Mutations in a minibinder against a DUF4442 domain-containing protein

The target was a DUF4442 domain-containing protein.

Target sequence: MTEKSMLQKVYAQVDKLPTPLKTRAFTLLFGRAVKYFKTSGLKFEWIEPNHSIVVIKNRPTVQNHIGTVHAVAMIMIAESATGALVGLNVPANAIPVIKRMEVDYRKRAAGDMKAEAMLTQEQITMMQTEERGEVDVAVTITDGESKEPIFVRAIWAWTPKRKG

Starting binder sequence: DDDDEDEAIEAAVKKMSKKGLKKFAKRILKIFKLLLELDDDDDADEDYEYFVELAKKIMKKNGMPTKDFDKEVKEIKKKKQR

Folding the sequences together gives this model.
Amino acid sequence: MTEKSMLQKVYAQVDKLPTPLKTRAFTLLFGRAVKYFKTSGLKFEWIEPNHSIVVIKNRPTVQNHIGTVHAVAMIMIAESATGALVGLNVPANAIPVIKRMEVDYRKRAAGDMKAEAMLTQEQITMMQTEERGEVDVAVTITDGESKEPIFVRAIWAWTPKRKG
Amino acid sequence: DDDDEDEAIEAAVKKMSKKGLKKFAKRILKIFKLLLELDDDDDADEDYEYFVELAKKIMKKNGMPTKDFDKEVKEIKKKKQR
């Protein structure tokens, strides 16, 4: 009834911090739970249950051979931004998993990149009331020139844990 | 980058009362405990050190003793190693 997932417990604690510290604290805590987020050097620029922004700096460790953000790193920021919102909203007894990611690489990216993900209130209500389901989480990927070099569709699913 | 973010954090914390800073320190410790529950293995604690050191820096700049905070951080780390 009042049980919260670990991610929801984390958010409840950091949400009471001043905003600049909130995003840094959430970055650290999320990167502890999702180690590849940490390894990839990702950071939250914004985090609320309905709205996230994940950023990646175009550092050598995340670059392709041409010096731009690696194609897979671009996917990682999208997966992280959308997944954080799903994790914050599904019931504590649910296991969220990415079901489908579709990516169109339309032009060469420039500089640092960010993913901005959004949930509608209707989606949040559905995730909080249904024990299982799917959600298409809106996400936009922009580069350092404020262009959209890729399009991503991210569909998440959640199902009850077996013991639940 | 980091300098601007640190300045914004310090500005926000400067507005806190002594009571508010005490609550802030306790919240950092709760967050640190949650971090250990998320991962019980061979991860380096390097990512946590920045956050813990920033909290201590802010406490020192505001005249708060850090002895109890340090003790609790050590206790939390000791339990992780078990």

All structures and binding effects described here were predicted by computation, and none was measured.

The first mutant carried R27T, in the binder's second helix. Arg27 had hydrogen-bonded to target Gln13 and lain against Leu17 and the positively charged Lys16. The mutation was predicted to stabilize the complex, and this mutant became the parent. Thr27 retained only the Leu17 contact, while binder Leu54 reached target Leu21. Removing a positive charge beside Lys16 may have outweighed the lost hydrogen bond, although binder Lys30 now approached that same lysine.

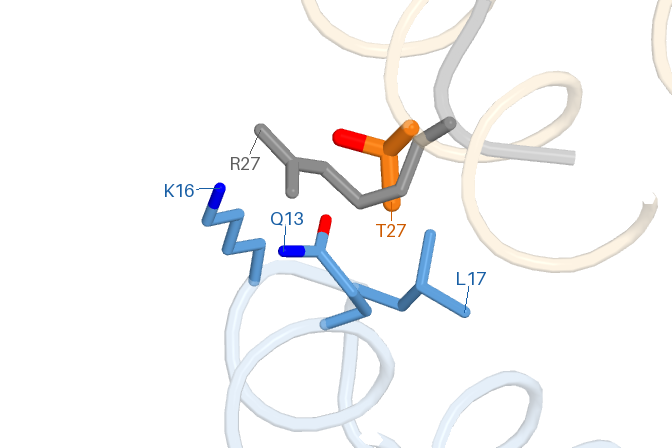
R27T beside target Gln13, Lys16 and Leu17, with the old side chain gray, the new one orange and target residues blue. Here and below, any dashes link polar atoms that lie close in one sampled model; some don't hold up in repeat predictions, and the text doesn't count them.

Further along that helix, L34I replaced a leucine that rested against target Lys9, Val10 and Gln13. Predicted binding was essentially unchanged, and the parent was retained. Ile34 kept Val10 and Gln13 but lost Lys9, suggesting that either hydrophobic isomer could cover this patch.

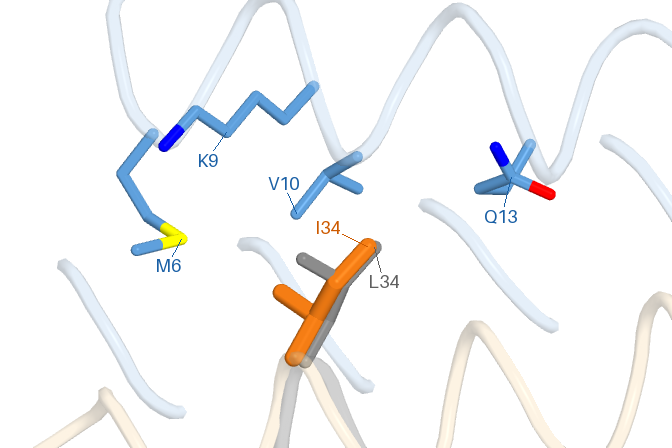
L34I with target Met6, Lys9, Val10 and Gln13.

L34E altered the same leucine and was paired with D40Q, at a loop aspartate that formed a salt bridge with target Lys35. This mutant was a poorer predicted binder and was dropped. Its placement on the target was too uncertain for contacts to be assigned. A carboxylate against the nonpolar Val10 could have been costly, as could the loss of the charge pair, but the two effects were not separated.

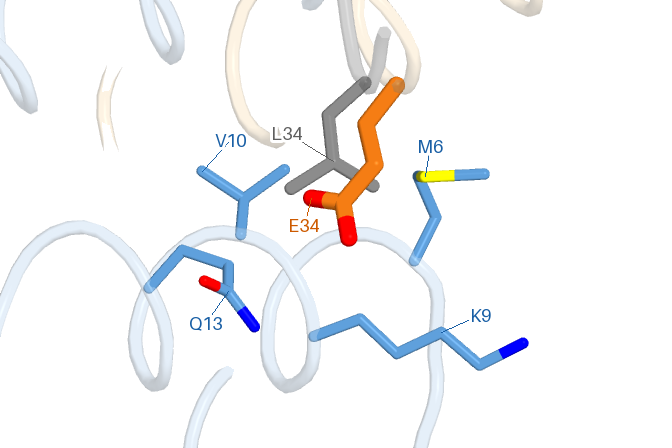
L34E with target Met6, Lys9, Val10 and Gln13.

L35W enlarged a second-helix residue that touched target Leu29 and Arg32. The complex was predicted to be about as stable as before, so Leu35 stayed. Trp35 kept both contacts and added a backbone hydrogen bond with Arg32, while binder Asp39 and Asp45 gained salt bridges to target Lys35 and Lys38, respectively. The site evidently had room for a large ring, but the added contacts brought no clear benefit.

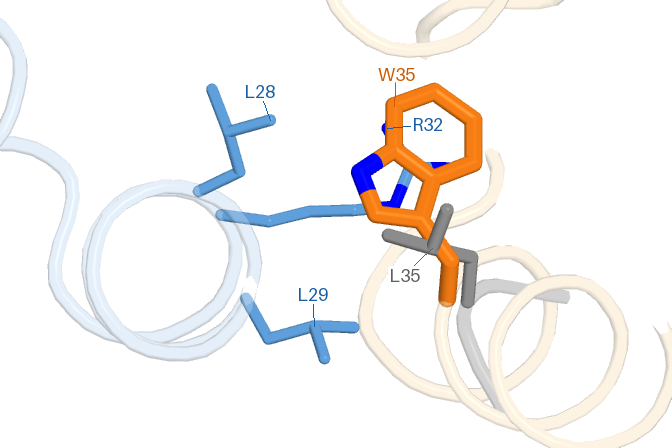
L35W with target Leu28, Leu29 and Arg32.

The next mutant combined K30R with V52L. Binder Lys30 lay against target Gln13 and near Lys16, whereas Val52, in the third helix, had no consistent contact with the target. The pair was predicted to stabilize the complex and was carried forward. Arg30 had the same neighbors as the lysine, and Leu52 remained off the interface. Elsewhere, binder Tyr48 gained contact with target Leu28, and Tyr50 lost its hydrogen bond to target Arg24. The contacts did not clearly explain the gain, though leucine's greater helix propensity relative to valine may have contributed.

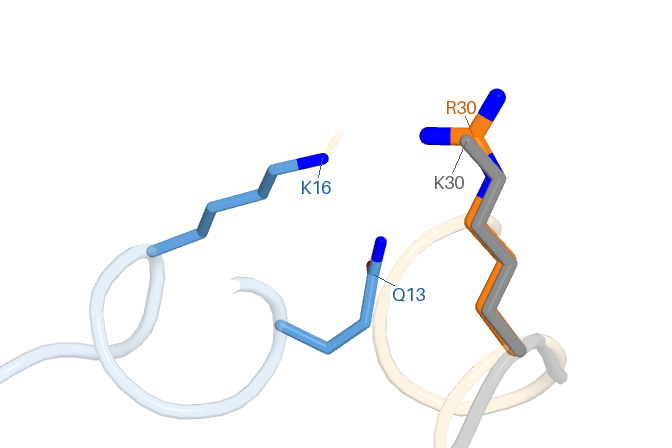
K30R with target Gln13 and Lys16.

D2E, I9F and L35Y were then introduced together. In the first helix, Asp2 had no regular partner and Ile9 touched target Pro20 and Leu21; Leu35 in this parent contacted target Leu28, Leu29 and Arg32. The result was a better predicted binder, which became the parent. Glu2 formed a salt bridge with target Lys43, Phe9 kept only Pro20, and Tyr35 lay against Leu29 and Arg32, with a backbone hydrogen bond to the latter. Binder Ile28 gained target Leu17, while Ala12 and Met16 left target Pro18. Glutamate's longer reach or tyrosine's fit beside the arginine may have helped, but no mutation could be credited alone, and Trp35 had made a similar hydrogen bond without benefit.

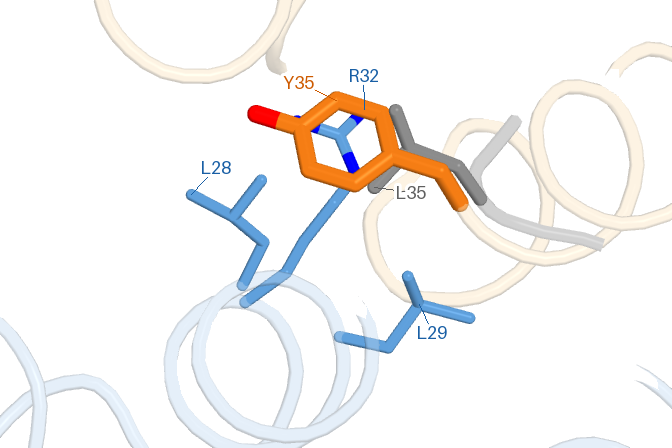
L35Y with target Leu28, Leu29 and Arg32.

Another mutant contained D6A, V13T and M64L. Asp6, in the first helix, formed a salt bridge with target Arg24, while the loop residues Val13 and Met64 made no lasting contact. These mutations left predicted stability about where it was and were not kept. Ala6 lost the salt bridge, Thr13 reached target Pro18, and Leu64 stayed clear of the target. Either the bridge contributed little, as is common for exposed charge pairs, or new contacts offset its loss.

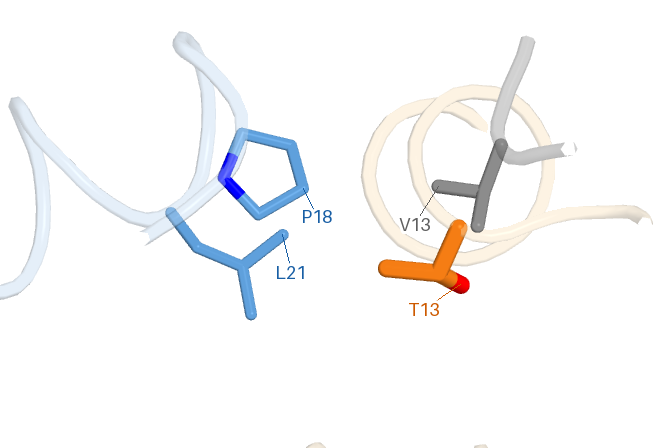
V13T with target Pro18 and Leu21.

R30E and L38W both fell in the second helix, where Arg30 touched target Gln13 near Lys16, and Leu38 contacted target Met6, Leu29 and Arg32. Together they were predicted to destabilize the complex, and the parent stood. Glu30 kept Gln13 but formed no salt bridge with Lys16. Trp38 reached target Met6, Leu7, Val10, Leu29 and Ala33, yet binder Leu34 lost target Gln13 and Leu54 lost target Leu21. The bulky ring may have shifted the binder despite its broader hydrophobic contact, or the charge reversal may have been responsible.

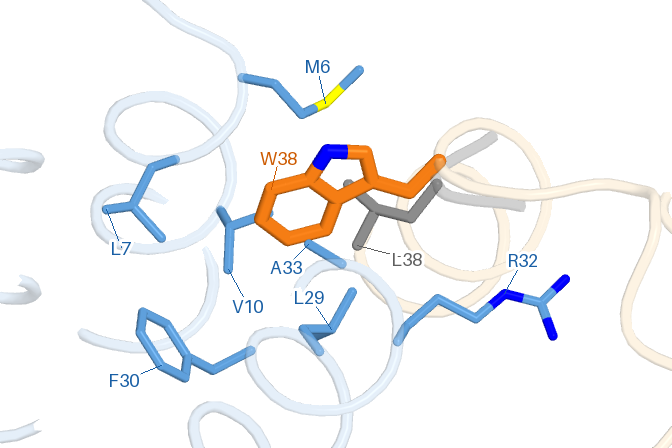
L38W with target Met6, Leu7, Val10, Leu29, Phe30, Arg32 and Ala33.

R30L replaced the same arginine and was combined with L36S, at a second-helix leucine that only grazed target Arg32. This mutant was a much poorer predicted binder and was discarded. Leu30 still touched Gln13, and Ser36 remained marginal to Arg32. Binder Asp45 switched its salt bridge from target Lys38 to Arg32, and Leu54 again lost target Leu21. These shifts did not readily account for so large a drop. Serine may have weakened the helix or the binder's core, although both mutants lacking a positive charge at position 30 had now fared worse.

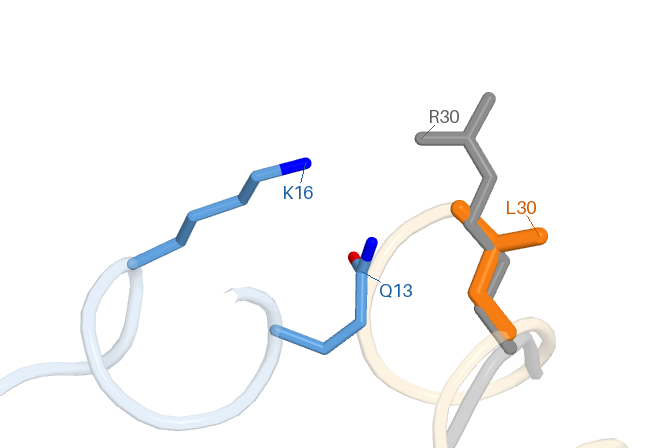
R30L with target Gln13 and Lys16.

The following mutant carried E5R, F9D and F24I. In the first helix, Glu5 had no persistent contact and Phe9 touched target Pro20; Phe24, in the second, covered target Leu17 and Leu21. The combination was predicted to destabilize the complex and was rejected. Arg5 placed its positive charge against target Arg24. Asp9 paired with that arginine but also lay against the nonpolar Leu21, and binder Asp6 lost its own bridge to Arg24. Ile24 kept only Leu17. Charge repulsion and poorer hydrophobic coverage of Leu21 were both plausible causes.

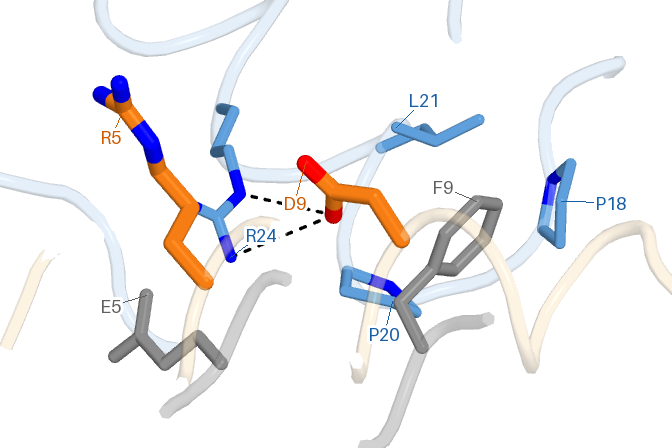
F9D and E5R with target Pro18, Pro20, Leu21 and Arg24.

F24V revisited the phenylalanine over target Leu17 and Leu21, together with D45Y, at a loop aspartate paired with target Lys38. No clear change in binding was predicted, and the parent was kept. Val24 made only glancing contact with Leu17, Pro18 and Leu21, and Tyr45 had no stable partner. Binder Asp42 gained a salt bridge and Ala44 a backbone hydrogen bond, both with target Arg32, which may have compensated. The tolerance of valine suggested that a smaller residue 24 was not enough to explain the previous mutant's decline.

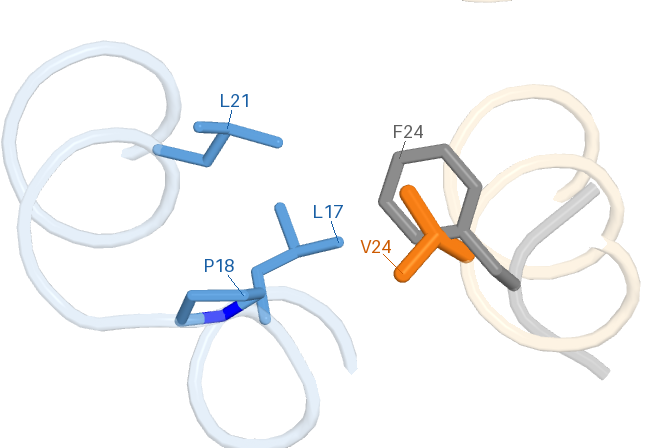
F24V with target Leu17, Pro18 and Leu21.

M16W was tested with R30K. Met16, in the loop between the first two helices, no longer touched the target consistently, and Arg30 still lay by target Gln13 and Lys16. A better predicted binder resulted, and it replaced the parent. Trp16 settled against target Pro18, while the restored Lys30 kept the arginine's neighbors. Binder Asp6 lost its bridge to target Arg24, and Phe9 lost target Pro20. Aromatic rings stack well on proline, making Trp16 the likelier contributor, although it was not tested alone.

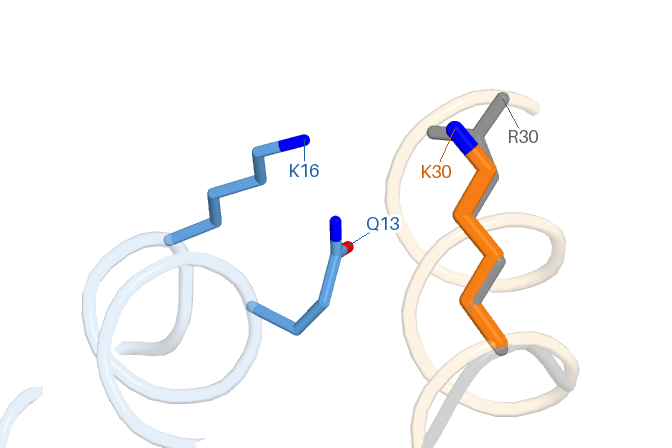
R30K with target Gln13 and Lys16.

E5L changed a first-helix glutamate that just brushed target Arg24. Its predicted effect was neutral, and it was not adopted. Leu5 found no regular partner, though binder Phe9 gained target Leu21. Position 5 seemed too peripheral for a hydrophobic side chain to help.

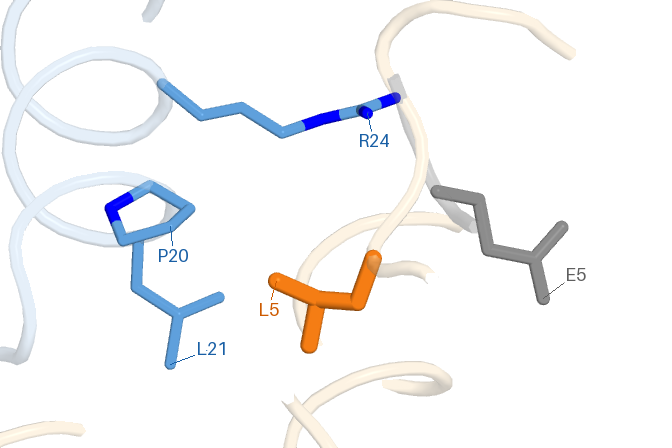
E5L with target Pro20, Leu21 and Arg24.

E5L was also combined with Y50W and L54F, both in the third helix. Like Glu5, Tyr50 only skimmed target Arg24, and Leu54 had no sustained contact in this parent. The mutant was a poorer predicted binder and was set aside. Leu5 remained marginal, Trp50 lay against Arg24, and binder Phe54 and Phe51 both reached target Leu21. Binder Asp42 lost a backbone hydrogen bond with target Arg32. Since E5L alone had been neutral, the larger aromatic residues were the likelier cause.

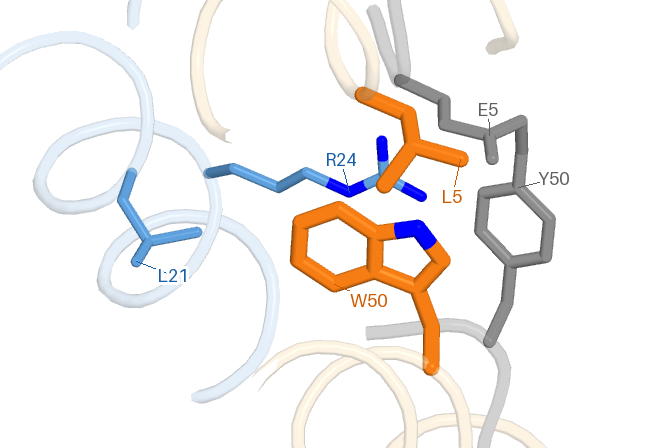
E5L and Y50W with target Leu21 and Arg24.

Y50W was then made alone, replacing the tyrosine at the edge of target Arg24. It was predicted to destabilize the complex, so Tyr50 was retained. Trp50 again made fuller contact with Arg24, which did not explain the loss. The larger ring may have fitted poorly or constrained the arginine, and this mutation could have accounted for the preceding mutant's decline.

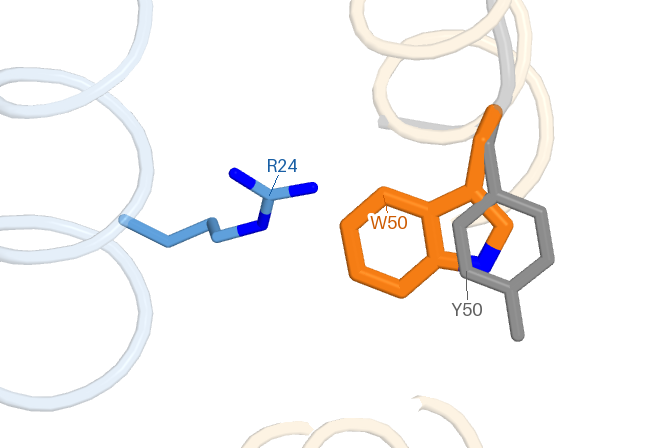
Y50W with target Arg24.

The best design was the mutant that introduced M16W and R30K. It was a far better predicted binder than the starting design, with a confidently modelled interface. It carried D2E, I9F, M16W, R27T, L35Y and V52L, with position 30 returned to lysine.

Final binder sequence: DEDDEDEAFEAAVKKWSKKGLKKFAKTILKIFKLYLELDDDDDADEDYEYFLELAKKIMKKNGMPTKDFDKEVKEIKKKKQR

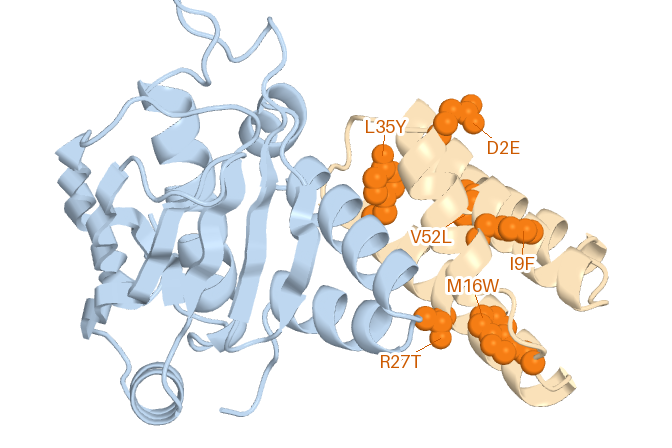
The final complex, with the target pale blue, the binder pale orange and side chains that differ from the start shown as orange spheres.

Overall, the predictions favored a largely hydrophobic face on the binder's second helix, with Ile28, Ile31, Leu34 and Leu38 covering target Met6, Val10, Val14, Leu17 and Leu29. Binder Phe24 lay over target Leu17 and Leu21, although valine was tolerated in one combination. From the third helix, Tyr48, Phe51 and Ile58 covered target Leu21, Ala25 and Leu28. Threonine was preferred to arginine at binder position 27, beside target Lys16, and this was the only gain traced to a single mutation. The favored combinations also placed Trp16 against target Pro18 and Tyr35 against target Arg32, and kept lysine or arginine at position 30. Acidic binder residues Asp4, Asp39, Asp45 and Asp47 met target Lys43, Lys35 and Lys38, while the loop after the second helix hydrogen-bonded to Arg32.

The predictions argued most directly against tryptophan at binder position 50. With less certainty, because the mutations came in groups, they disfavored acidic residues at positions 9 and 34, arginine at 5, glutamate or leucine at 30, serine at 36 and tryptophan at 38. Added bulk and extra contacts did not by themselves improve predicted binding to this target.